The starting design is an 84-residue helical minibinder directed at small ribosomal subunit protein bS6 from Clostridia. Its third helix lies across the target's β-sheet, while its second helix runs beside a neighbouring loop. Every structure and binding change described here is computed, with nothing measured in a laboratory.

Starting binder: SPVEEFRNRALRRAYAMRRRLRRIIKSASPETRKKIRGLIDFLNDLIREIENATAEELRPLYLMLLLFRRDYEEVVGAAEAEQQ

Target: MNKYELAMILSPVLDEEGRVEEVAKIQATLERFGAKIEKVDDWGKRKLAYEIKKVNEGFYSFTAFEAPADAPAEIESRMRIMENVLRYLIIRKEA

This is the structural model for those sequences.
């Protein structure tokens, strides 16, 4: 088990209920591939560096988790096609 | 302290990206220049936040910087191709 962090930007067109549902889907995806979620930091809506998909803001969220070494690639393959995820990045935390 | 070492490492990375953006904007096309200005403005805000962050805030801000870096690399690559 390695320690990871997921950083993501969600579409601002989601209302609060839609955003909660989208986060839940992403958390379920993490858990499906063996992740144990340790912390979620929601930083709210922030201005983007430039326009993405005709929006200038997005919701930033950060999830710390532990998972098997092969989990990040599987998680990324699922997140790549999620319409409401504007950006994502998984990094390995150093011990 | 480990917290200050982490802050300084994040700042050094952010400063380096800002210096490069400031260099390449001078010769950028109008469309690319607009994107570079957006990157610089975002980075200025992020640098200020990292400078003033609590220990708990530093990790999320660093992750924001890493997300930003992916867009930064794409825009810088395009700008340098224009200038070749």
């Amino acid at each position: 088990m390695n320690k990871y962090e997921l950083a993501m930007i969600l579409s601002p067109v989601l209302d609060e209920e839609g955003r909660v549902e989208e986060v839940a889907k992403i958390q379920a995806t993490l858990e499906r591939f063996g992740a144990k979620i340790e912390k979620v930091d929601d930083w709210g809506k922030r201005k983007l560096a430039y326009e993405i998909k005709k929006v200038n803001e997005g919701f930033y969220s950060f999830t710390a988790f532990e998972a098997p070494a092969d989990a990040p690639a599987e998680i990324e393959s699922r997140m790549r096609i999620m319409e409401n995820v504007l950006r994502y990045l998984i990094i390995r935390k150093e011990a | 302290s480990p917290v200050e070492e982490f802050r300084n490492r994040a700042l050094r990375r952010a400063y380096a990206m800002r210096r490069r953006l400031r260099r390449i904007i001078k010769s950028a096309s109008p469309e690319t220049r607009k994107k570079i200005r957006g990157l610089i403005d975002f980075l200025n805000d992020l640098i200020r936040e990292i400078e003033n962050a609590t220990a708990e805030e530093l990790r999320p801000l660093y992750l924001m910087l890493l997300l930003f870096r992916r867009d930064y690399e794409e825009v810088v690559g395009a700008a340098e191709a224009e200038q070749q």

On helix 3, the binder's P60, L63, M64, L66 and L67 cover a largely nonpolar surface that includes the target's A7, I9, W43, Y60, F62, L89 and I91. On helix 2, the binder's L39 and F42 meet the target loop at L48, A49 and Y50. Salt bridges join the binder's E49, R59 and D71 to the target's R46, E5 and R87, respectively. Each variant is made from the current lead and compared with it, beginning with this design.

## Variant 1: L63→N

With L63→N, the binder's predicted engagement with the target fades. The original leucine rests against the target's E5, F62 and I91. Asparagine stays in touch with F62 and I91 and forms a hydrogen bond to E5. Elsewhere, the binder's F42 and L66 lose the target's L48 and L89, respectively, while its K35 reaches target Y50. The new hydrogen bond probably does not repay the cost of taking an amide out of water and setting it beside hydrophobic groups. L63 stays.

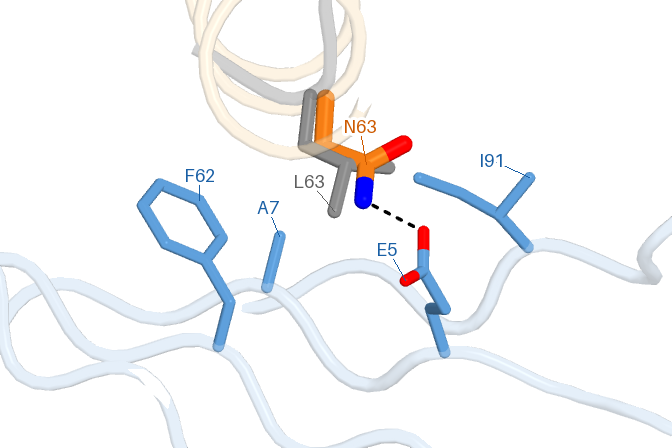
L63→N beside the target's E5, A7, F62 and I91, with the old side chain in gray, the new one in orange and target residues in blue. Here and below, any dashes link polar atoms that lie close in one sampled model; the text follows the consensus of the predictions, so the two can differ.

## Variant 2: L61→E

The prediction for L61→E is a loss of binding. Both leucine and glutamate lie against the target's W43, so the contacts alone do not explain the difference. One possibility is that a carboxylate is a poorer neighbour for the indole ring than a hydrocarbon side chain. The current lead keeps L61.

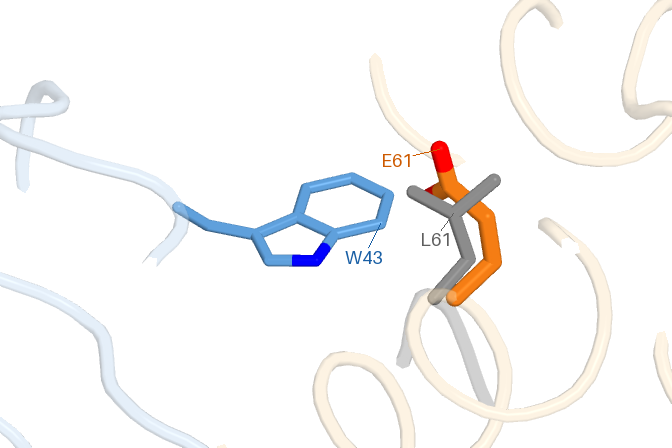
L61→E next to the target's W43.

## Variant 3: M64→H

M64→H pushes modelled binding sharply downward. Methionine fits among the target's W43, R46, Y60 and F62, whereas histidine keeps only Y60. The binder's E57 also parts from target W43. A rigid, polar ring seems ill suited to this aromatic-lined site, where methionine offers a nonpolar chain that can bend to fit. The replacement is dropped.

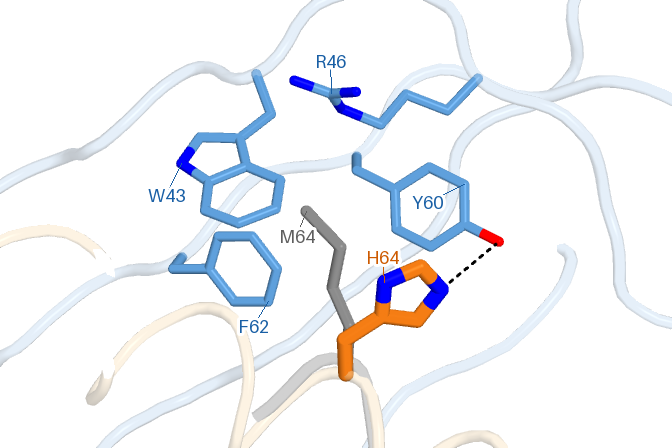
M64→H among the target's W43, R46, Y60 and F62.

## Variant 4: E49→R + R59→K + F68→L + E74→H

The E49→R + R59→K + F68→L + E74→H form is expected to grip the target about as tightly as the current lead. The salt bridges to the target's R46 and E5 disappear, and the binder's new R49 and K59 sit near like charges, the target's R46 and K93. Binder L68 only grazes target A49, which phenylalanine leans on, and H74 gives up glutamate's faint contact with target Y50.

These changes look unfavourable, yet together they make little difference. The charge pairs may contribute little because water screens them, although compensation among the replacements cannot be excluded. None is carried forward.

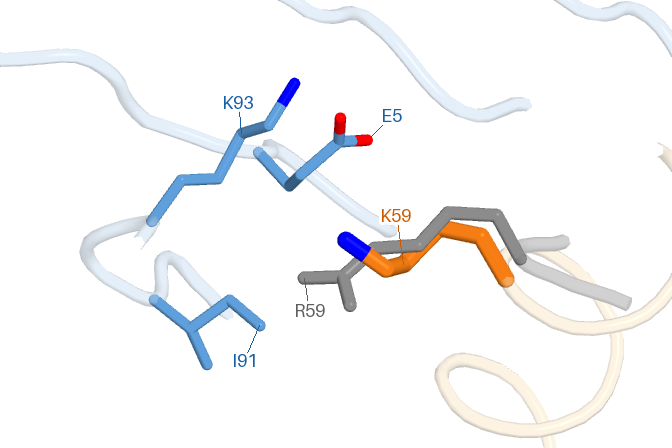
R59→K with the target's E5, I91 and K93.

## Variant 5: E57→S + R59→S + L63→I + M64→Y

With E57→S + R59→S + L63→I + M64→Y, computed binding comes out far weaker than for the current lead. The short serines give up the contact with target W43 at binder position 57 and the salt bridge to target E5 at position 59. Binder I63 keeps leucine's partners. Y64 gains a hydrogen bond to the target's R46 but loses its F62.

Further along the helix, binder L66 separates from target L89 and I91, and binder L67 from target A7. The bulky tyrosine may be propping the helix away from the sheet, but its effect cannot be separated from the others. The current lead stands.

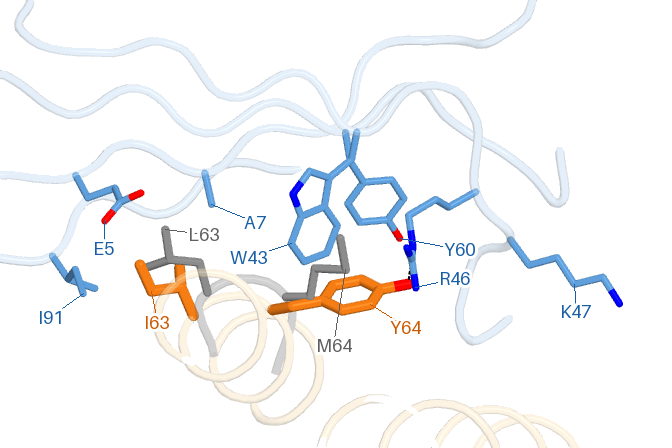
M64→Y + L63→I with the target's E5, A7, W43, R46, K47, Y60 and I91.

## Variant 6: M64→G

For M64→G, predicted engagement with the target weakens. Glycine only brushes the target's W43 and F62, and methionine's contacts with target R46 and Y60 vanish. Removing the side chain probably leaves a hydrophobic space unfilled and may loosen the helix. The loss is smaller than with histidine, which suggests that an ill-fitting group costs more here than a gap. The variant is set aside.

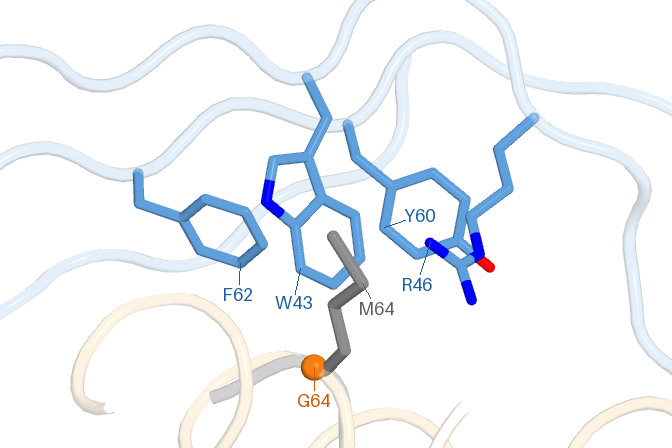
M64→G facing the target's W43, R46, Y60 and F62.

## Variant 7: F42→Y + E49→K + L67→W + D71→S

The computed result for F42→Y + E49→K + L67→W + D71→S is a large loss of binding. In the current lead, L67 nestles against the target's A7, I9, Y60, R87 and Y88, while binder D71 hydrogen-bonds to target Y50 and pairs with R87. The variant cannot be placed reliably on the target, so its new contacts are unknown. Tryptophan may overfill the leucine's site, and serine cannot supply aspartate's charge, but no single replacement can be blamed. All are discarded.

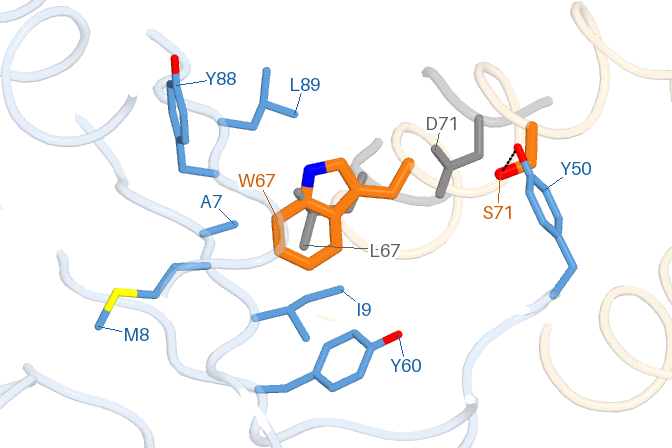
L67→W + D71→S with the target's A7, M8, I9, Y50, Y60, Y88 and L89.

## Variant 8: D41→A + F42→Q + M64→I + R70→L

D41→A + F42→Q + M64→I + R70→L pushes predicted binding upward. Binder I64 retains methionine's partners, the target's W43, R46, Y60 and F62, with a less flexible side chain. L70 gives up arginine's hydrogen bond to the backbone of target Y88 and lies against target R87 and L89. Q42 loses target L48, keeps A49 and hydrogen-bonds to the backbone of target K47. Binder position 41 has no lasting contact before or after.

The surroundings adjust too. The binder's K35, L39 and L67 pick up the target's Y50, A49 and L89, respectively, while its R59, L66 and F68 each lose some packing. A better nonpolar fit along helix 3 is a plausible reason for the gain, though the credit belongs to the set. All four replacements are carried forward in what is now the current lead.

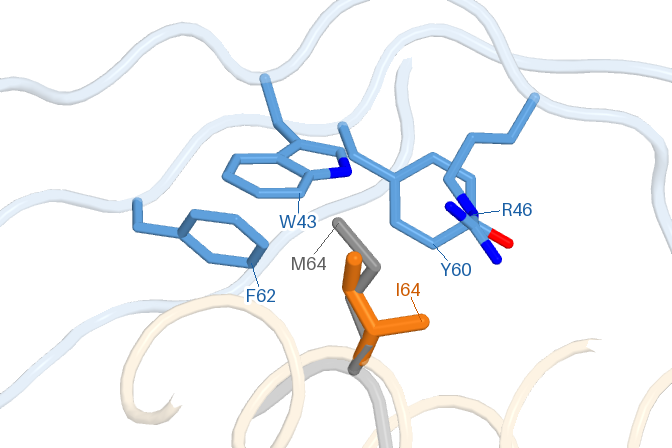
M64→I among the target's W43, R46, Y60 and F62.

## Variant 9: F68→G

The F68→G form is predicted to grip the target more tightly. In the current lead, F68 has already lost its hold on target A49, and glycine makes no persistent contact either. The only contact change is that binder Q42 loses its hydrogen bond to the backbone of target K47, which does not explain a gain. Removing the ring might let the helices settle differently, but that is conjecture. G68 joins the earlier four replacements in the current lead.

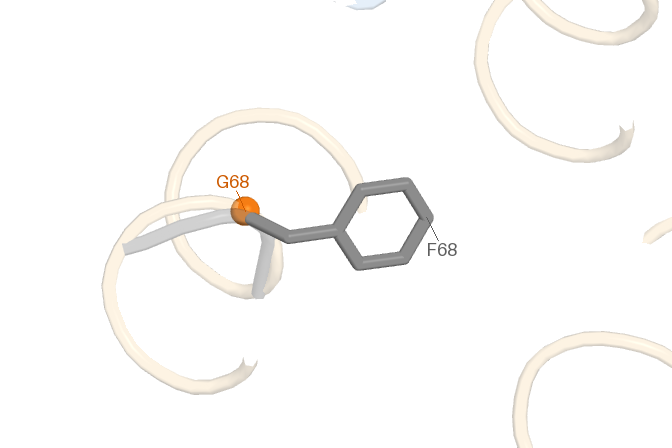
F68→G, with no target residue near enough to be drawn.

## Variant 10: E49→D + P60→W + L63→Y + L67→Y

With E49→D + P60→W + L63→Y + L67→Y, modelled binding comes out much weaker than for the current lead. Beforehand, binder P60 sits against target W43 and F62, with L63 and L67 following along the same helix face, and binder E49 pairs with target R46. No trustworthy bound arrangement emerges afterwards. Three large aromatic side chains probably crowd a face that lies close to the sheet, although their separate effects are unknown. The variant is dropped.

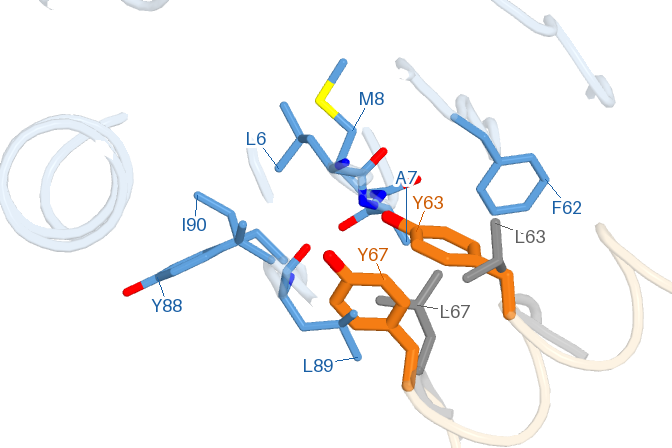
L67→Y + L63→Y, laid onto the current lead's pose, with the target's L6, A7, M8, F62, Y88, L89 and I90.

## Variant 11: L67→K

For L67→K, predicted engagement falls steeply. In the current lead, this leucine is surrounded by the target's A7, M8, I9, Y60, R87, Y88 and L89. With lysine, the binder's position becomes uncertain. Lysine would bring a charge into a mostly nonpolar hollow, close to the positive target R87. Because the replacement comes alone, it shows that position 67 is sensitive in its own right. Leucine is retained.

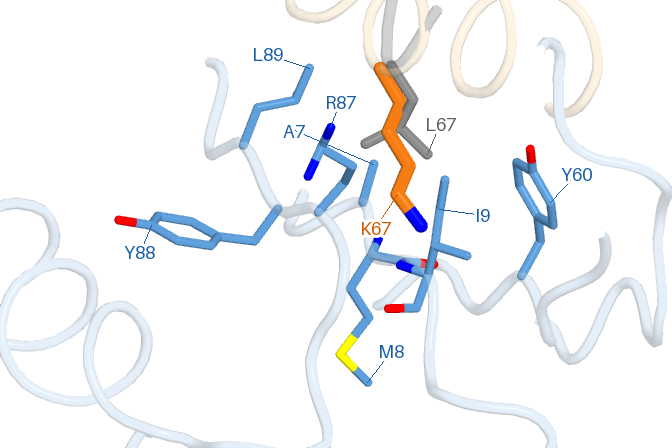
L67→K, overlaid on the current lead's pose, with the target's A7, M8, I9, Y60, R87, Y88 and L89.

## Variant 12: I64→W

The prediction for I64→W is a heavy loss of binding. Isoleucine fits between the target's W43, R46, Y60 and F62, while the tryptophan variant finds no dependable placement. An aromatic site might seem to invite another ring, but stacking needs room and a suitable angle. Together with the histidine result, this suggests that rings fit poorly here. I64 stays.

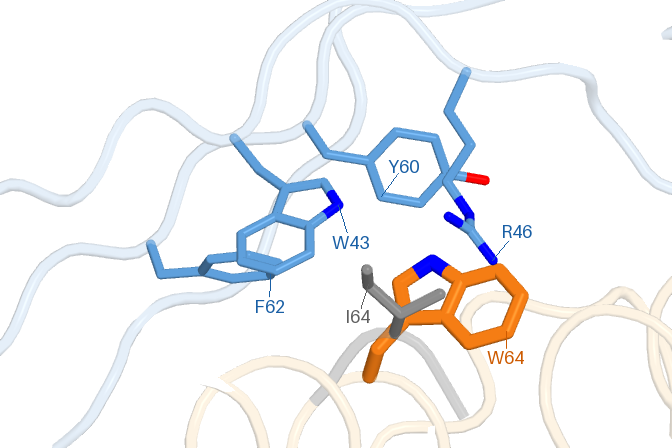
I64→W, laid onto the current lead's pose, among the target's W43, R46, Y60 and F62.

## Variant 13: K35→E + L63→V + I64→F + L67→Y

K35→E + L63→V + I64→F + L67→Y drives computed binding far downward. In the current lead, K35 touches target Y50, and the other three residues sit on the sheet. The variant's placement is too uncertain to describe new contacts. Crowding by rings at binder positions 64 and 67 would agree with earlier variants, though the charge reversal and the shorter valine may also contribute. Nothing is carried forward.

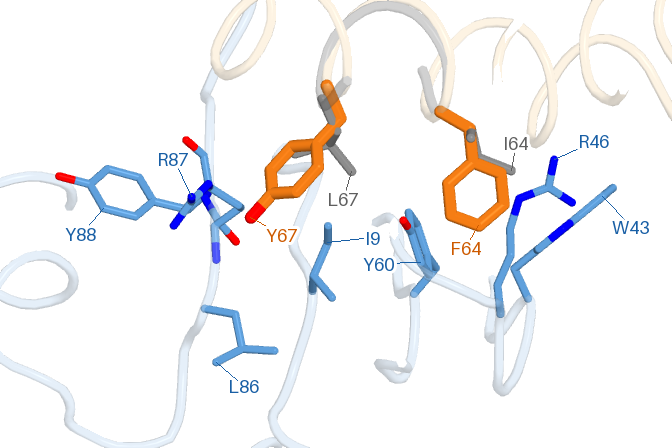
L67→Y + I64→F, overlaid on the current lead's pose, with the target's I9, W43, R46, Y60, L86, R87 and Y88.

## Variant 14: L67→R

The L67→R form is expected to grip the target far less tightly. Leucine bridges the target strands carrying A7 to I9 and R87 to L89, and arginine yields no convincing bound arrangement. As with lysine, the likely problem is burying a long, positively charged side chain beside target R87. The current lead is unchanged.

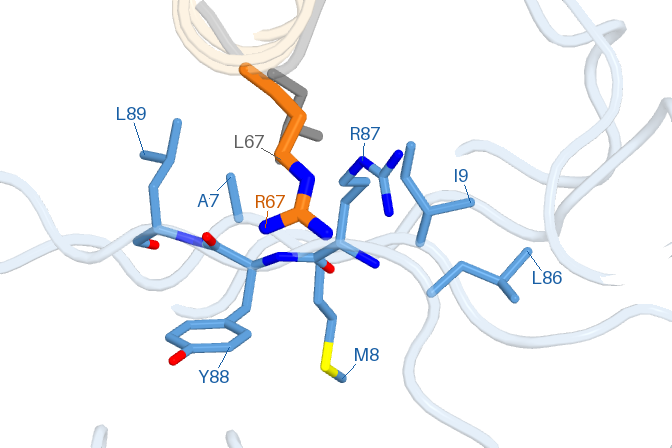
L67→R, laid onto the current lead's pose, with the target's A7, M8, I9, L86, R87, Y88 and L89.

## Variant 15: I64→V

With I64→V, predicted binding comes out about equal to that of the current lead. Valine, one carbon smaller, keeps the target's Y60 and F62 but no longer reaches its W43 and R46. This suggests that a compact nonpolar group against Y60 and F62 supplies most of what the position needs. With no clear gain, isoleucine remains.

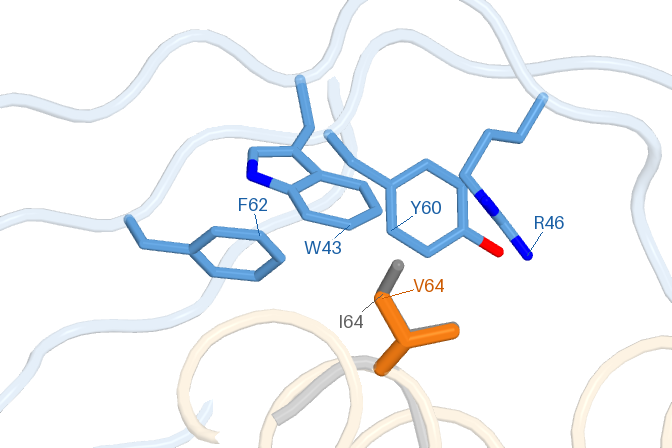
I64→V beside the target's W43, R46, Y60 and F62.

## Variant 16: L46→Q + R59→K + L67→W + E74→A

For L46→Q + R59→K + L67→W + E74→A, modelled engagement drops sharply. In the current lead, L46 only skims target R46, E74 lightly meets target Y50 and R87, and R59 pairs with target E5. The variant has no reliable placement from which to read contacts. Tryptophan is the main suspect, since it replaces the closely enclosed L67 and R59→K appears in an earlier neutral combination, but it is never tested alone. The variant is set aside.

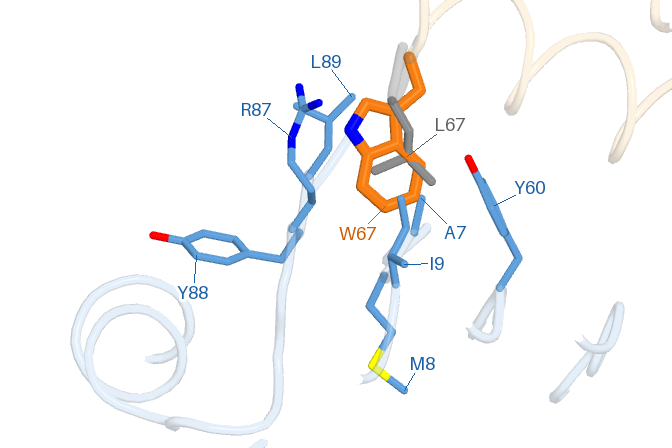
L67→W with the target's A7, M8, I9, Y60, R87, Y88 and L89.

## The resulting design

The best design overall is variant 9, carrying D41→A + F42→Q + M64→I + F68→G + R70→L. It is predicted to bind better than the starting design, and its interface is modelled with confidence.

Final binder: SPVEEFRNRALRRAYAMRRRLRRIIKSASPETRKKIRGLIAQLNDLIREIENATAEELRPLYLILLLGRLDYEEVVGAAEAEQQ

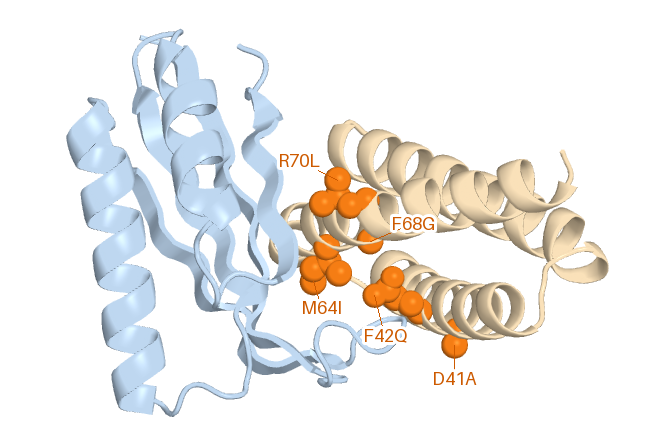
The whole final complex, with the target in pale blue, the binder in pale orange and side chains that differ from the start as orange spheres.

## What this target wants

The predictions favour a helix that lays medium-sized aliphatic side chains on the target's sheet, with binder positions 63, 64 and 67 carrying the interface. They favour leucine at 67, isoleucine or valine at 64 against target Y60 and F62, and leucine at 63 against target F62 and I91. Leucine also does better than glutamate at binder position 61, beside target W43.

Around this core, the favoured design holds target Y50 with K35, L39, D71 and V75, and sets L70 against target R87 and L89, though none of these is tested alone. The salt bridges from binder positions 49 and 59 appear more negotiable, and glycine is preferred to phenylalanine at 68 in this background.

The predictions argue against positive charge at binder position 67, rings or glycine at 64, and asparagine at 63. Large aromatics at 67 also look best avoided, since every combination containing one brings a large predicted loss.